Engineer: The target is a DUF488 domain-containing protein from Tautonia.

Target sequence: MAGSGSGSGAIGTGRELWTVGYGAWPAADRADRLARALSDRGIGLLVDVRIGPCPSDLDPERTYGPRPWHLRAEGSGEGIVALLADRGIAYEWVVELGNPQRQDPAMAVLRSHLDDPSGRWPVHRGLSRLADLVRSSAPPVALLCACADPARCHRSLVAEALSDRHFGGLLPIRDVRTGRLLC

Starting minibinder sequence: MITVDELFEQMESALKNNEEASEELDDLYYKILVVKAKKGNKLSKSKQKKAKEYIKRYQKIYEKQ

This is the structural model for those sequences.
Amino acid sequence: MAGSGSGSGAIGTGRELWTVGYGAWPAADRADRLARALSDRGIGLLVDVRIGPCPSDLDPERTYGPRPWHLRAEGSGEGIVALLADRGIAYEWVVELGNPQRQDPAMAVLRSHLDDPSGRWPVHRGLSRLADLVRSSAPPVALLCACADPARCHRSLVAEALSDRHFGGLLPIRDVRTGRLLC
Amino acid sequence: MITVDELFEQMESALKNNEEASEELDDLYYKILVVKAKKGNKLSKSKQKKAKEYIKRYQKIYEKQ
Repeated sequence: MAGSGSGSGAIGTGRELWTVGYGAWPAADRADRLARALSDRGIGLLVDVRIGPCPSDLDPERTYGPRPWHLRAEGSGEGIVALLADRGIAYEWVVELGNPQRQDPAMAVLRSHLDDPSGRWPVHRGLSRLADLVRSSAPPVALLCACADPARCHRSLVAEALSDRHFGGLLPIRDVRTGRLLC
Repeated sequence: MITVDELFEQMESALKNNEEASEELDDLYYKILVVKAKKGNKLSKSKQKKAKEYIKRYQKIYEKQ
């Protein structure tokens, strides 16, 4: 009984969330650079918040060819799941945290869904799942998107909403590439 | 376990019954996105085209919101 009475409070003390966009790296070795950057930060779980990862990112046998915006832009190779596993990094795709209208730079639909107090939209369920993942993961968690600049990416809206809705606004958010605190 | 054809049939029916974004349409939309991404080139070309068409139809509903 004694071990259950020492609650540290409602908010994730000592926890943090990282974010990364692979557009920050040249196409030639994005997957390898991503895996190294995550390892250097001690990240143990990568949560993909893209609404449509390329099939070859998930499973190379399902590829329909590389494109410049793909994580594996320069051809075939192991999918990102296997590459991360070689470094002890788990991978989860949470499609509900994607930008529903991925070509909208204002992110108006995502903002509208996040701001809806009803909690009915898929993004709200995605945030609950992400909160569970962050709380249950001993090593740090990182969010993955394609965009280089976190300030222009929906991953920042997701991270901020997670902090505000599930961590009382107290979850530090850091950039994998630079190590900087984003908020 | 729902098949791809059953998913498309449910999406078509839901689109006929709903002219605005809804939880049901969002859930079907995300299932189509998951099927398209996970199956990739294992989908026939007809099914790939149909999935793209449903995605575009629902995104137009978002644009009107």

Analyst: Every structure here, and every gain, loss or tie in binding, is computed rather than measured.

Engineer: The binder's Asn41, on helix 2, hydrogen-bonds to the backbone of target Arg62 and Thr63, while its Ser13 and Glu53 make no lasting contact. Does S13K+N41D+E53S improve affinity?

Analyst: No, predicted affinity falls, so the starting design remains the running best. No reliable binding arrangement emerges. A new negative charge beside that target loop may be unfavorable, but the mutations cannot be separated.

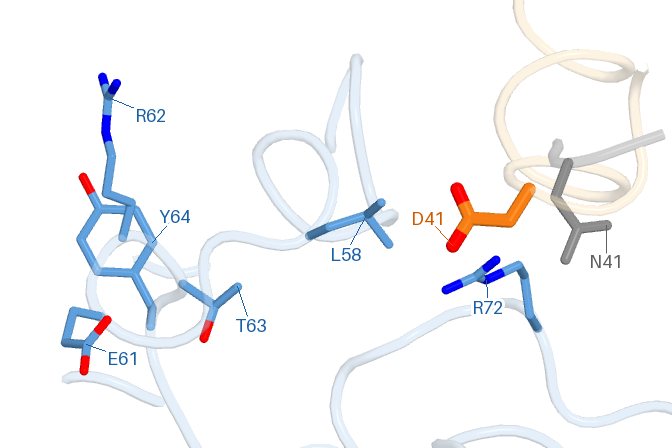
N41D is shown with the old side chain gray, the new one orange, and target residues including Arg62 and Thr63 blue. Throughout, dashed lines are the polar contacts of just the one model drawn; the text counts only contacts that most of the models share.

Engineer: Binder Ala21 grazes target Trp121, Asp26 rests against target Trp121 and Pro122, and the backbone of binder Lys38 hydrogen-bonds to target Arg62. What's A21F+D26S+K38D likely to do to binding?

Analyst: It is predicted to diminish it greatly, leaving the binder's placement uncertain. Serine may cover too little of the target's rings, and the charge reversal at 38 could add to the cost.

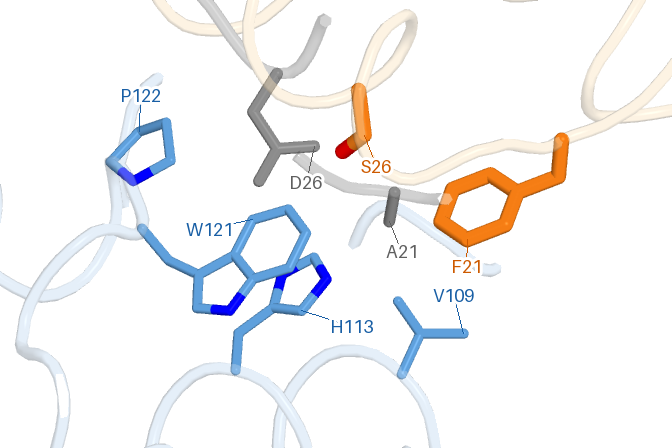
D26S and A21F appear with target His113, Trp121 and Pro122.

Engineer: On binder helix 2, Tyr29 and Leu33 contact target Ile51, Tyr29 also hydrogen-bonds to target Pro100, and Lys42 meets target Arg62. True or false: Y29R+L33T+K42E binds less tightly than the running best.

Analyst: True, much less tightly in the prediction, with no dependable pose. More polar side chains probably suit the hydrophobic Ile51 poorly.

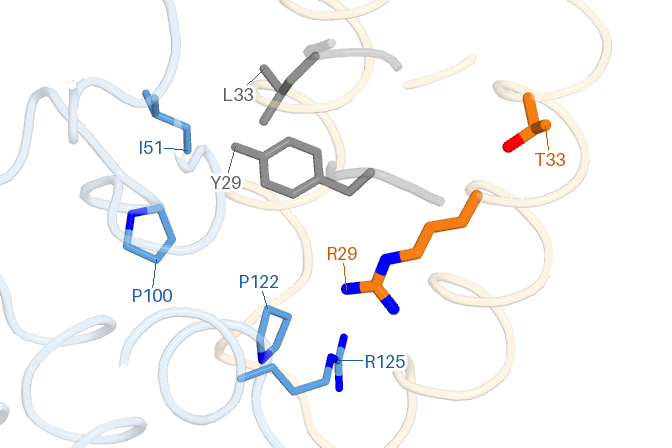
L33T and Y29R are overlaid on the earlier pose, with target Ile51 and Pro100.

Engineer: Y29F+L33F+E63F changes the same pair beside target Ile51, plus binder Glu63, which brushes target Gln101. Where does it stand relative to the running best?

Analyst: Far behind in predicted binding, and its contacts are unresolved. Phenylalanine lacks the hydroxyl that Tyr29 offers the target backbone, which may matter in this design.

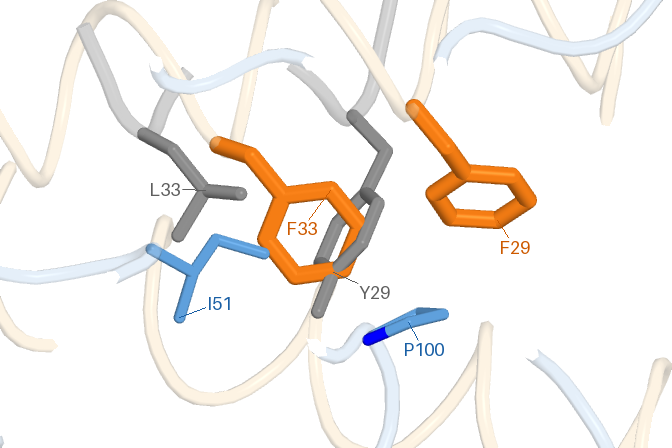
L33F and Y29F appear with target Ile51 and Pro100.

Engineer: Binder Asp27 forms a salt bridge with target Arg125, while Asp26 meets target Trp121 and Pro122, and Lys38 bonds to target Arg62. Would D26G+D27P+K38R be a gain or a loss?

Analyst: A large predicted loss, without a credible docking. Proline cannot make the salt bridge, and adjacent glycine and proline probably disrupt helix 2, the main binding helix.

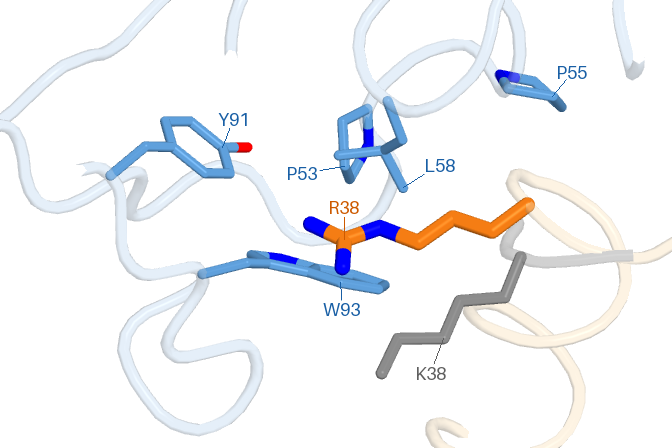
K38R is overlaid on the earlier pose, with target Pro53, Leu58 and Trp93.

Engineer: D26M+Q48R+A51I again replaces the aspartate against target Trp121 and Pro122, along with two binder helix 3 residues lacking stable contacts. Does it raise affinity?

Analyst: Yes, predicted affinity improves greatly, and this becomes the running best. Met26 lies against target Pro100, His113 and Pro122. Binder Glu23 switches its salt bridge from target Arg125 to Arg120, and binder Lys38 and Lys42 release target Arg62. A flexible, nonpolar side chain plausibly suits this cluster of rings better than a carboxylate, though the helix 3 mutations may contribute.

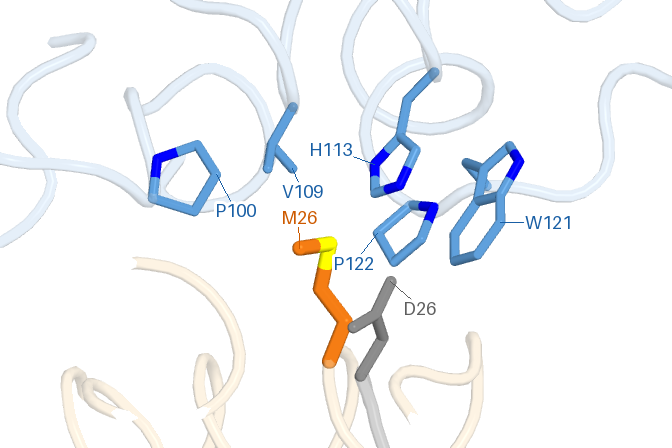
D26M appears with target Pro100, His113, Trp121 and Pro122.

Engineer: Binder Glu63 now contacts target Gln101 and hydrogen-bonds to the target's Arg102 backbone. Leu33 meets target Ile51, and Lys36 skims target Pro55. What should L33Y+K36E+E63M do to binding?

Analyst: The prediction is a sharp drop, with no trustworthy pose. Methionine cannot reproduce glutamate's hydrogen bond, and tyrosine may push a hydroxyl into nonpolar surroundings.

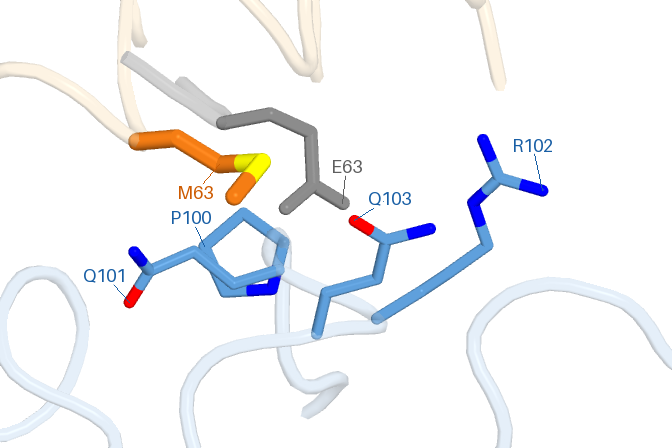
E63M is overlaid on the earlier pose, with target Gln101 and Arg102.

Engineer: L33F+A37V+E63D revisits Leu33 and Glu63 and changes binder Ala37, which sits against target Trp93. True or false: it binds less tightly than the running best.

Analyst: False; predicted binding is roughly equal, and the mutations are not kept. Phe33 touches target Ile51 and Gly52, and Val37 reaches target Gly52, Pro53 and Trp93. The shorter Asp63 only grazes target Gln101, so gains on helix 2 may offset losses on helix 3.

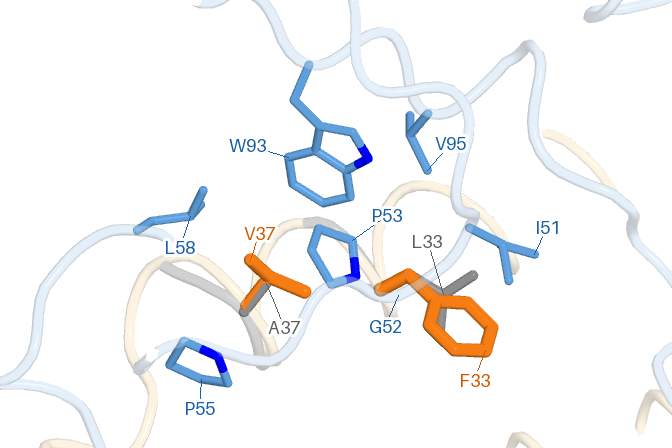
A37V and L33F appear with target Ile51, Gly52, Pro53 and Trp93.

Engineer: Binder Lys36, Lys38 and Asn41 lightly touch target Pro55, Trp93 and Arg62, respectively. Where does K36M+K38E+N41T stand?

Analyst: Behind the running best in predicted binding. Met36 gains target Leu58, but Glu38 and Thr41 make only glancing contacts, including with target Glu74. Binder Val34 loses target Val95, and Glu63 loses its bond to target Arg102. Those losses, perhaps with repulsion between Glu38 and target Glu74, may outweigh the gain.

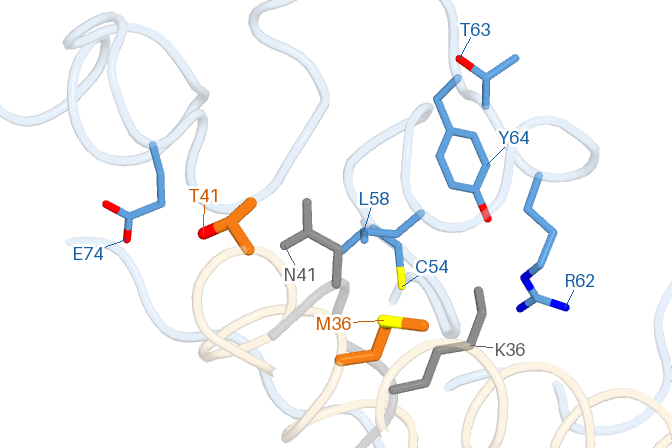
K36M and N41T appear with target Leu58, Arg62 and Glu74.

Engineer: Binder Gln65, at the chain's end, rests on target Val109, Glu63 holds target Gln101 and Arg102, and Asn41 brushes target Arg62. Is N41Q+E63Y+Q65V a gain or a loss?

Analyst: A predicted loss. Tyr63 keeps only target Gln101, while Gln41 and Val65 find no regular partner. Binder Tyr62 also loses its backbone hydrogen bond to target Gln101, suggesting a looser hold at this end.

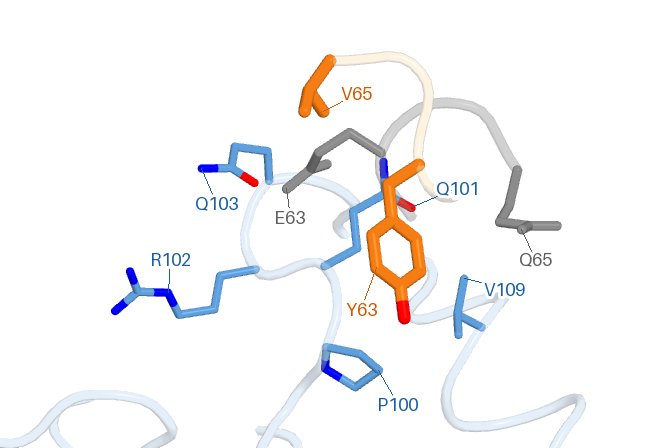
E63Y and Q65V appear with target Gln101, Arg102 and Val109.

Engineer: Binder Glu23 pairs with target Arg120 and leans on target Trp121, Ala37 meets target Trp93, and Glu63 bonds to target Arg102. Does E23Y+A37G+E63K increase affinity?

Analyst: No, predicted affinity drops steeply, and the binder cannot be placed reliably. Removing a salt bridge, putting glycine in a helix and reversing an interface charge could each contribute.

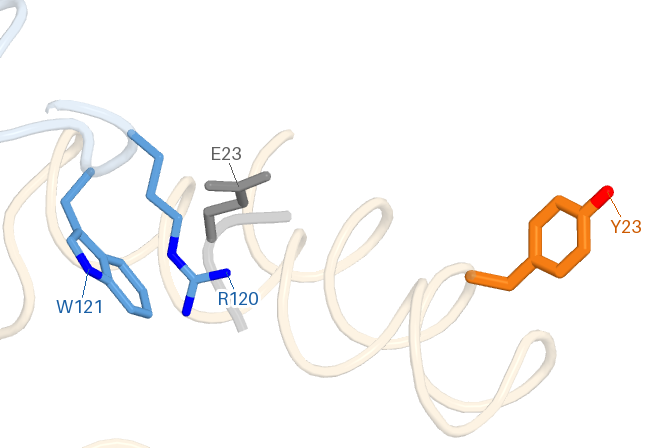
E23Y is overlaid on the earlier pose, with target Arg120 and Trp121.

Engineer: Binder Ala37 touches target Trp93. On helix 3, Tyr58 has no lasting contact, while Tyr62 meets target Pro100 and bonds through its backbone to target Gln101. What's A37V+Y58F+Y62L likely to do?

Analyst: It is predicted to enhance binding, and becomes the running best. Val37 nestles among target Pro53, Cys54, Leu71 and Trp93, and Leu62 against target Pro100, Gln101 and Val109. Binder Gln59 gains a hydrogen bond to the target's Pro100 backbone, although Glu63 loses its bond to target Arg102. Closer nonpolar packing is a plausible cause, but A37V also appears in the earlier tie, so it cannot take sole credit.

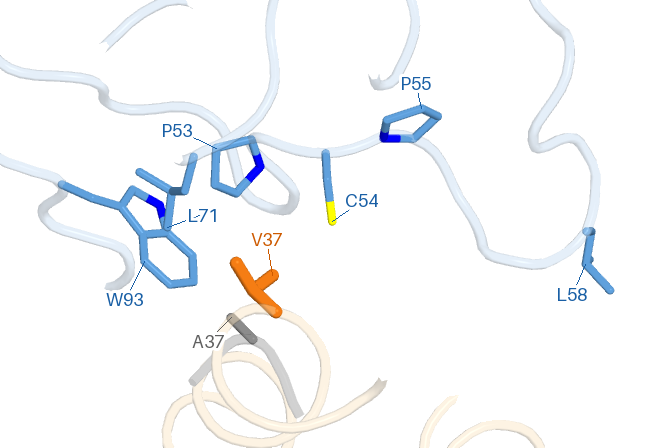
A37V appears with target Pro53, Cys54, Leu71 and Trp93.

Engineer: Binder Gln10 and Asn17, on helix 1, have no stable target contact, and now neither does Asn41. True or false: Q10K+N17K+N41P weakens binding.

Analyst: False; computed binding is about equal, so the running best stays. Neither lysine engages the target, and Pro41 just skims target Asp57. Binder Lys38 and Lys52 lose target Leu71 and Leu58, respectively, suggesting those contacts are dispensable.

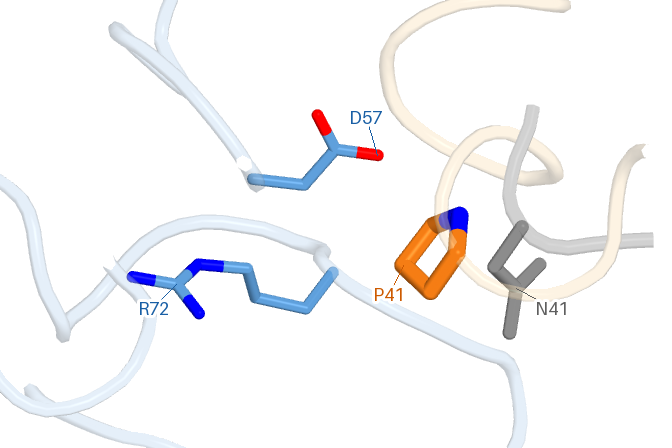
N41P appears with target Asp57 and Arg72.

Engineer: Binder Tyr30, midway along helix 2, spans target Ile51, Val95, Glu96 and Pro122. Lys38 lies on target Leu71 and Trp93, and Leu62 on target Pro100, Gln101 and Val109. Where does Y30M+K38I+L62Q stand?

Analyst: Behind the running best in predicted binding, and in a different pose. Met30 loses target Ile51, Ile38 moves to target Ser56, and Gln62 to target Arg120 and Trp121. Losing the ring at 30 and the nonpolar side chain at 62 may let the binder shift.

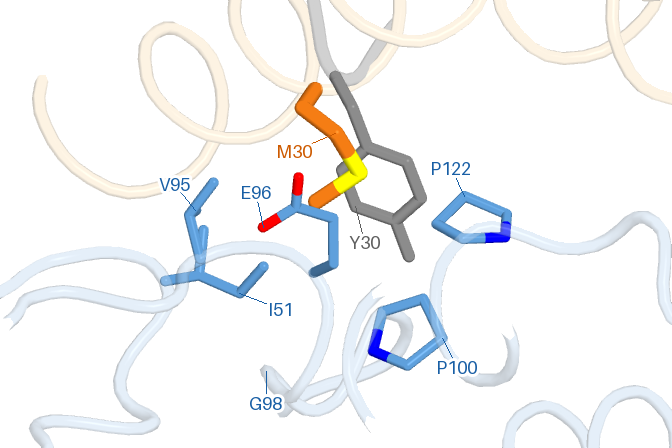
Y30M appears with target Ile51, Val95, Glu96 and Pro122.

Engineer: Y30H+L33V+V37A shrinks that same tyrosine, the leucine on target Ile51 and Val95, and the valine beside target Pro53 and Trp93. A gain or a loss?

Analyst: A large predicted loss, again with an altered pose. His30 trades target Ile51 for a hydrogen bond to target Tyr64, Val33 moves to target Pro100, and Ala37 to target Ile51 and Arg102. The smaller side chains probably no longer fill the original hydrophobic interface.

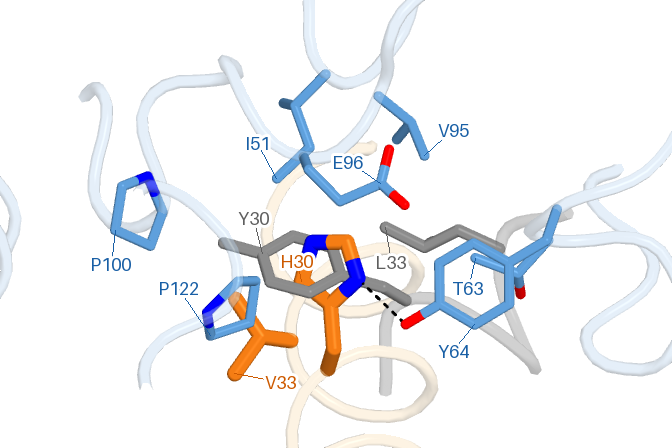
Y30H and L33V appear with target Ile51, Tyr64, Val95 and Pro100.

Engineer: Binder Lys38 contacts target Leu71 and Trp93, Lys42 grazes target Glu74, and Leu62 covers target Pro100, Gln101 and Val109. Does K38R+K42E+L62M improve affinity?

Analyst: No, predicted affinity is essentially unchanged, and the running best stays. Arg38 only brushes target Trp93, and Glu42 has no steady partner. Met62 retains target Gln101 and Val109 while binder Phe58 picks up target Pro100, so methionine seems an adequate substitute.

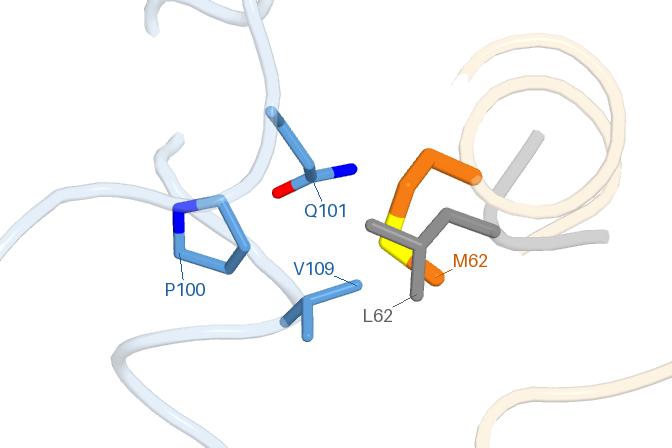
L62M appears with target Pro100, Gln101 and Val109.

Engineer: A21M+K38E+L62G changes the same Lys38 and Leu62, plus binder loop residue Ala21, which skims target Trp121. What's it likely to do?

Analyst: It is expected to weaken binding greatly. Met21 still only skims that tryptophan, and Glu38 and Gly62 make no lasting contact. Binder Gln59 also loses target Arg102, and Val37 loses target Cys54. Glycine removes a packing side chain and may loosen helix 3, though Glu38 could share the blame.

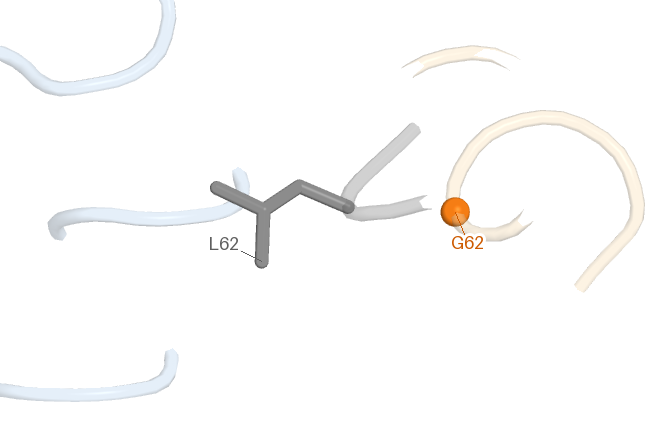
L62G is shown with the earlier binder overlaid on the new pose.

Engineer: Binder Met26 contacts target Pro100, His113, Trp121 and Pro122, Tyr29 brushes target Pro100, and Tyr30 covers the patch around target Val95. Where does M26I+Y29D+Y30K stand?

Analyst: Far behind in predicted binding, with no reliable pose. Charged side chains probably suit this largely nonpolar surface poorly, and branched isoleucine may lack methionine's reach.

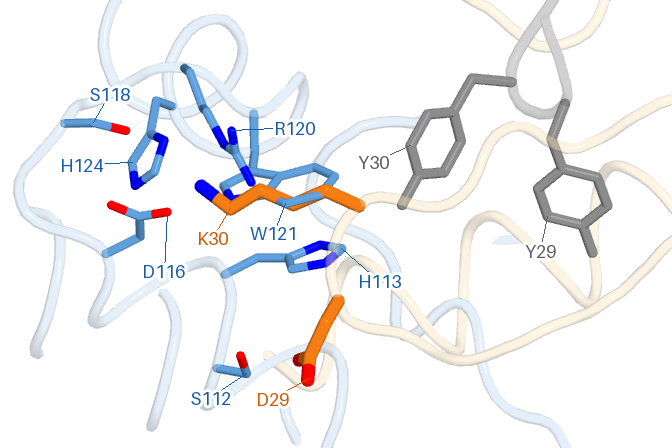
Y30K and Y29D are overlaid on the earlier pose, with target His113, Arg120 and Trp121.

Engineer: Which design is best overall?

Analyst: The one combining D26M+Q48R+A51I with A37V+Y58F+Y62L. It is predicted to bind far better than the start, with a confidently modelled interface.

Final sequence: MITVDELFEQMESALKNNEEASEELMDLYYKILVVKVKKGNKLSKSKRKKIKEYIKRFQKILEKQ

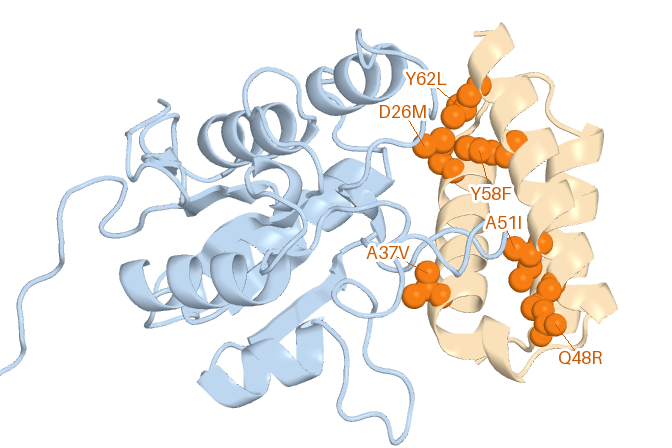
The final complex shows the target in pale blue, the binder in pale orange, and side chains that differ from the start as orange spheres.

Engineer: What does this target want from a binder?

Analyst: The mutations come in groups, so preferences at single positions are inferences. The predictions favor a hydrophobic face on helix 2. That means methionine at 26 against target Pro100, His113, Trp121 and Pro122, tyrosine at 30 and a sizeable nonpolar residue at 33 over target Ile51 and Val95, and valines at 34 and 37 beside target Trp93. At the edge, they favor keeping binder Glu23 near target Arg120 and Asp27 paired with target Arg125.

On helix 3, they favor leucine or methionine at 62 against target Gln101 and Val109, with binder Gln59 hydrogen-bonding to the backbone of target Pro100 and Arg102. They disfavor shrinking or charging the hydrophobic face, placing an acid at binder position 38, and putting glycine or proline at the main helical contact positions.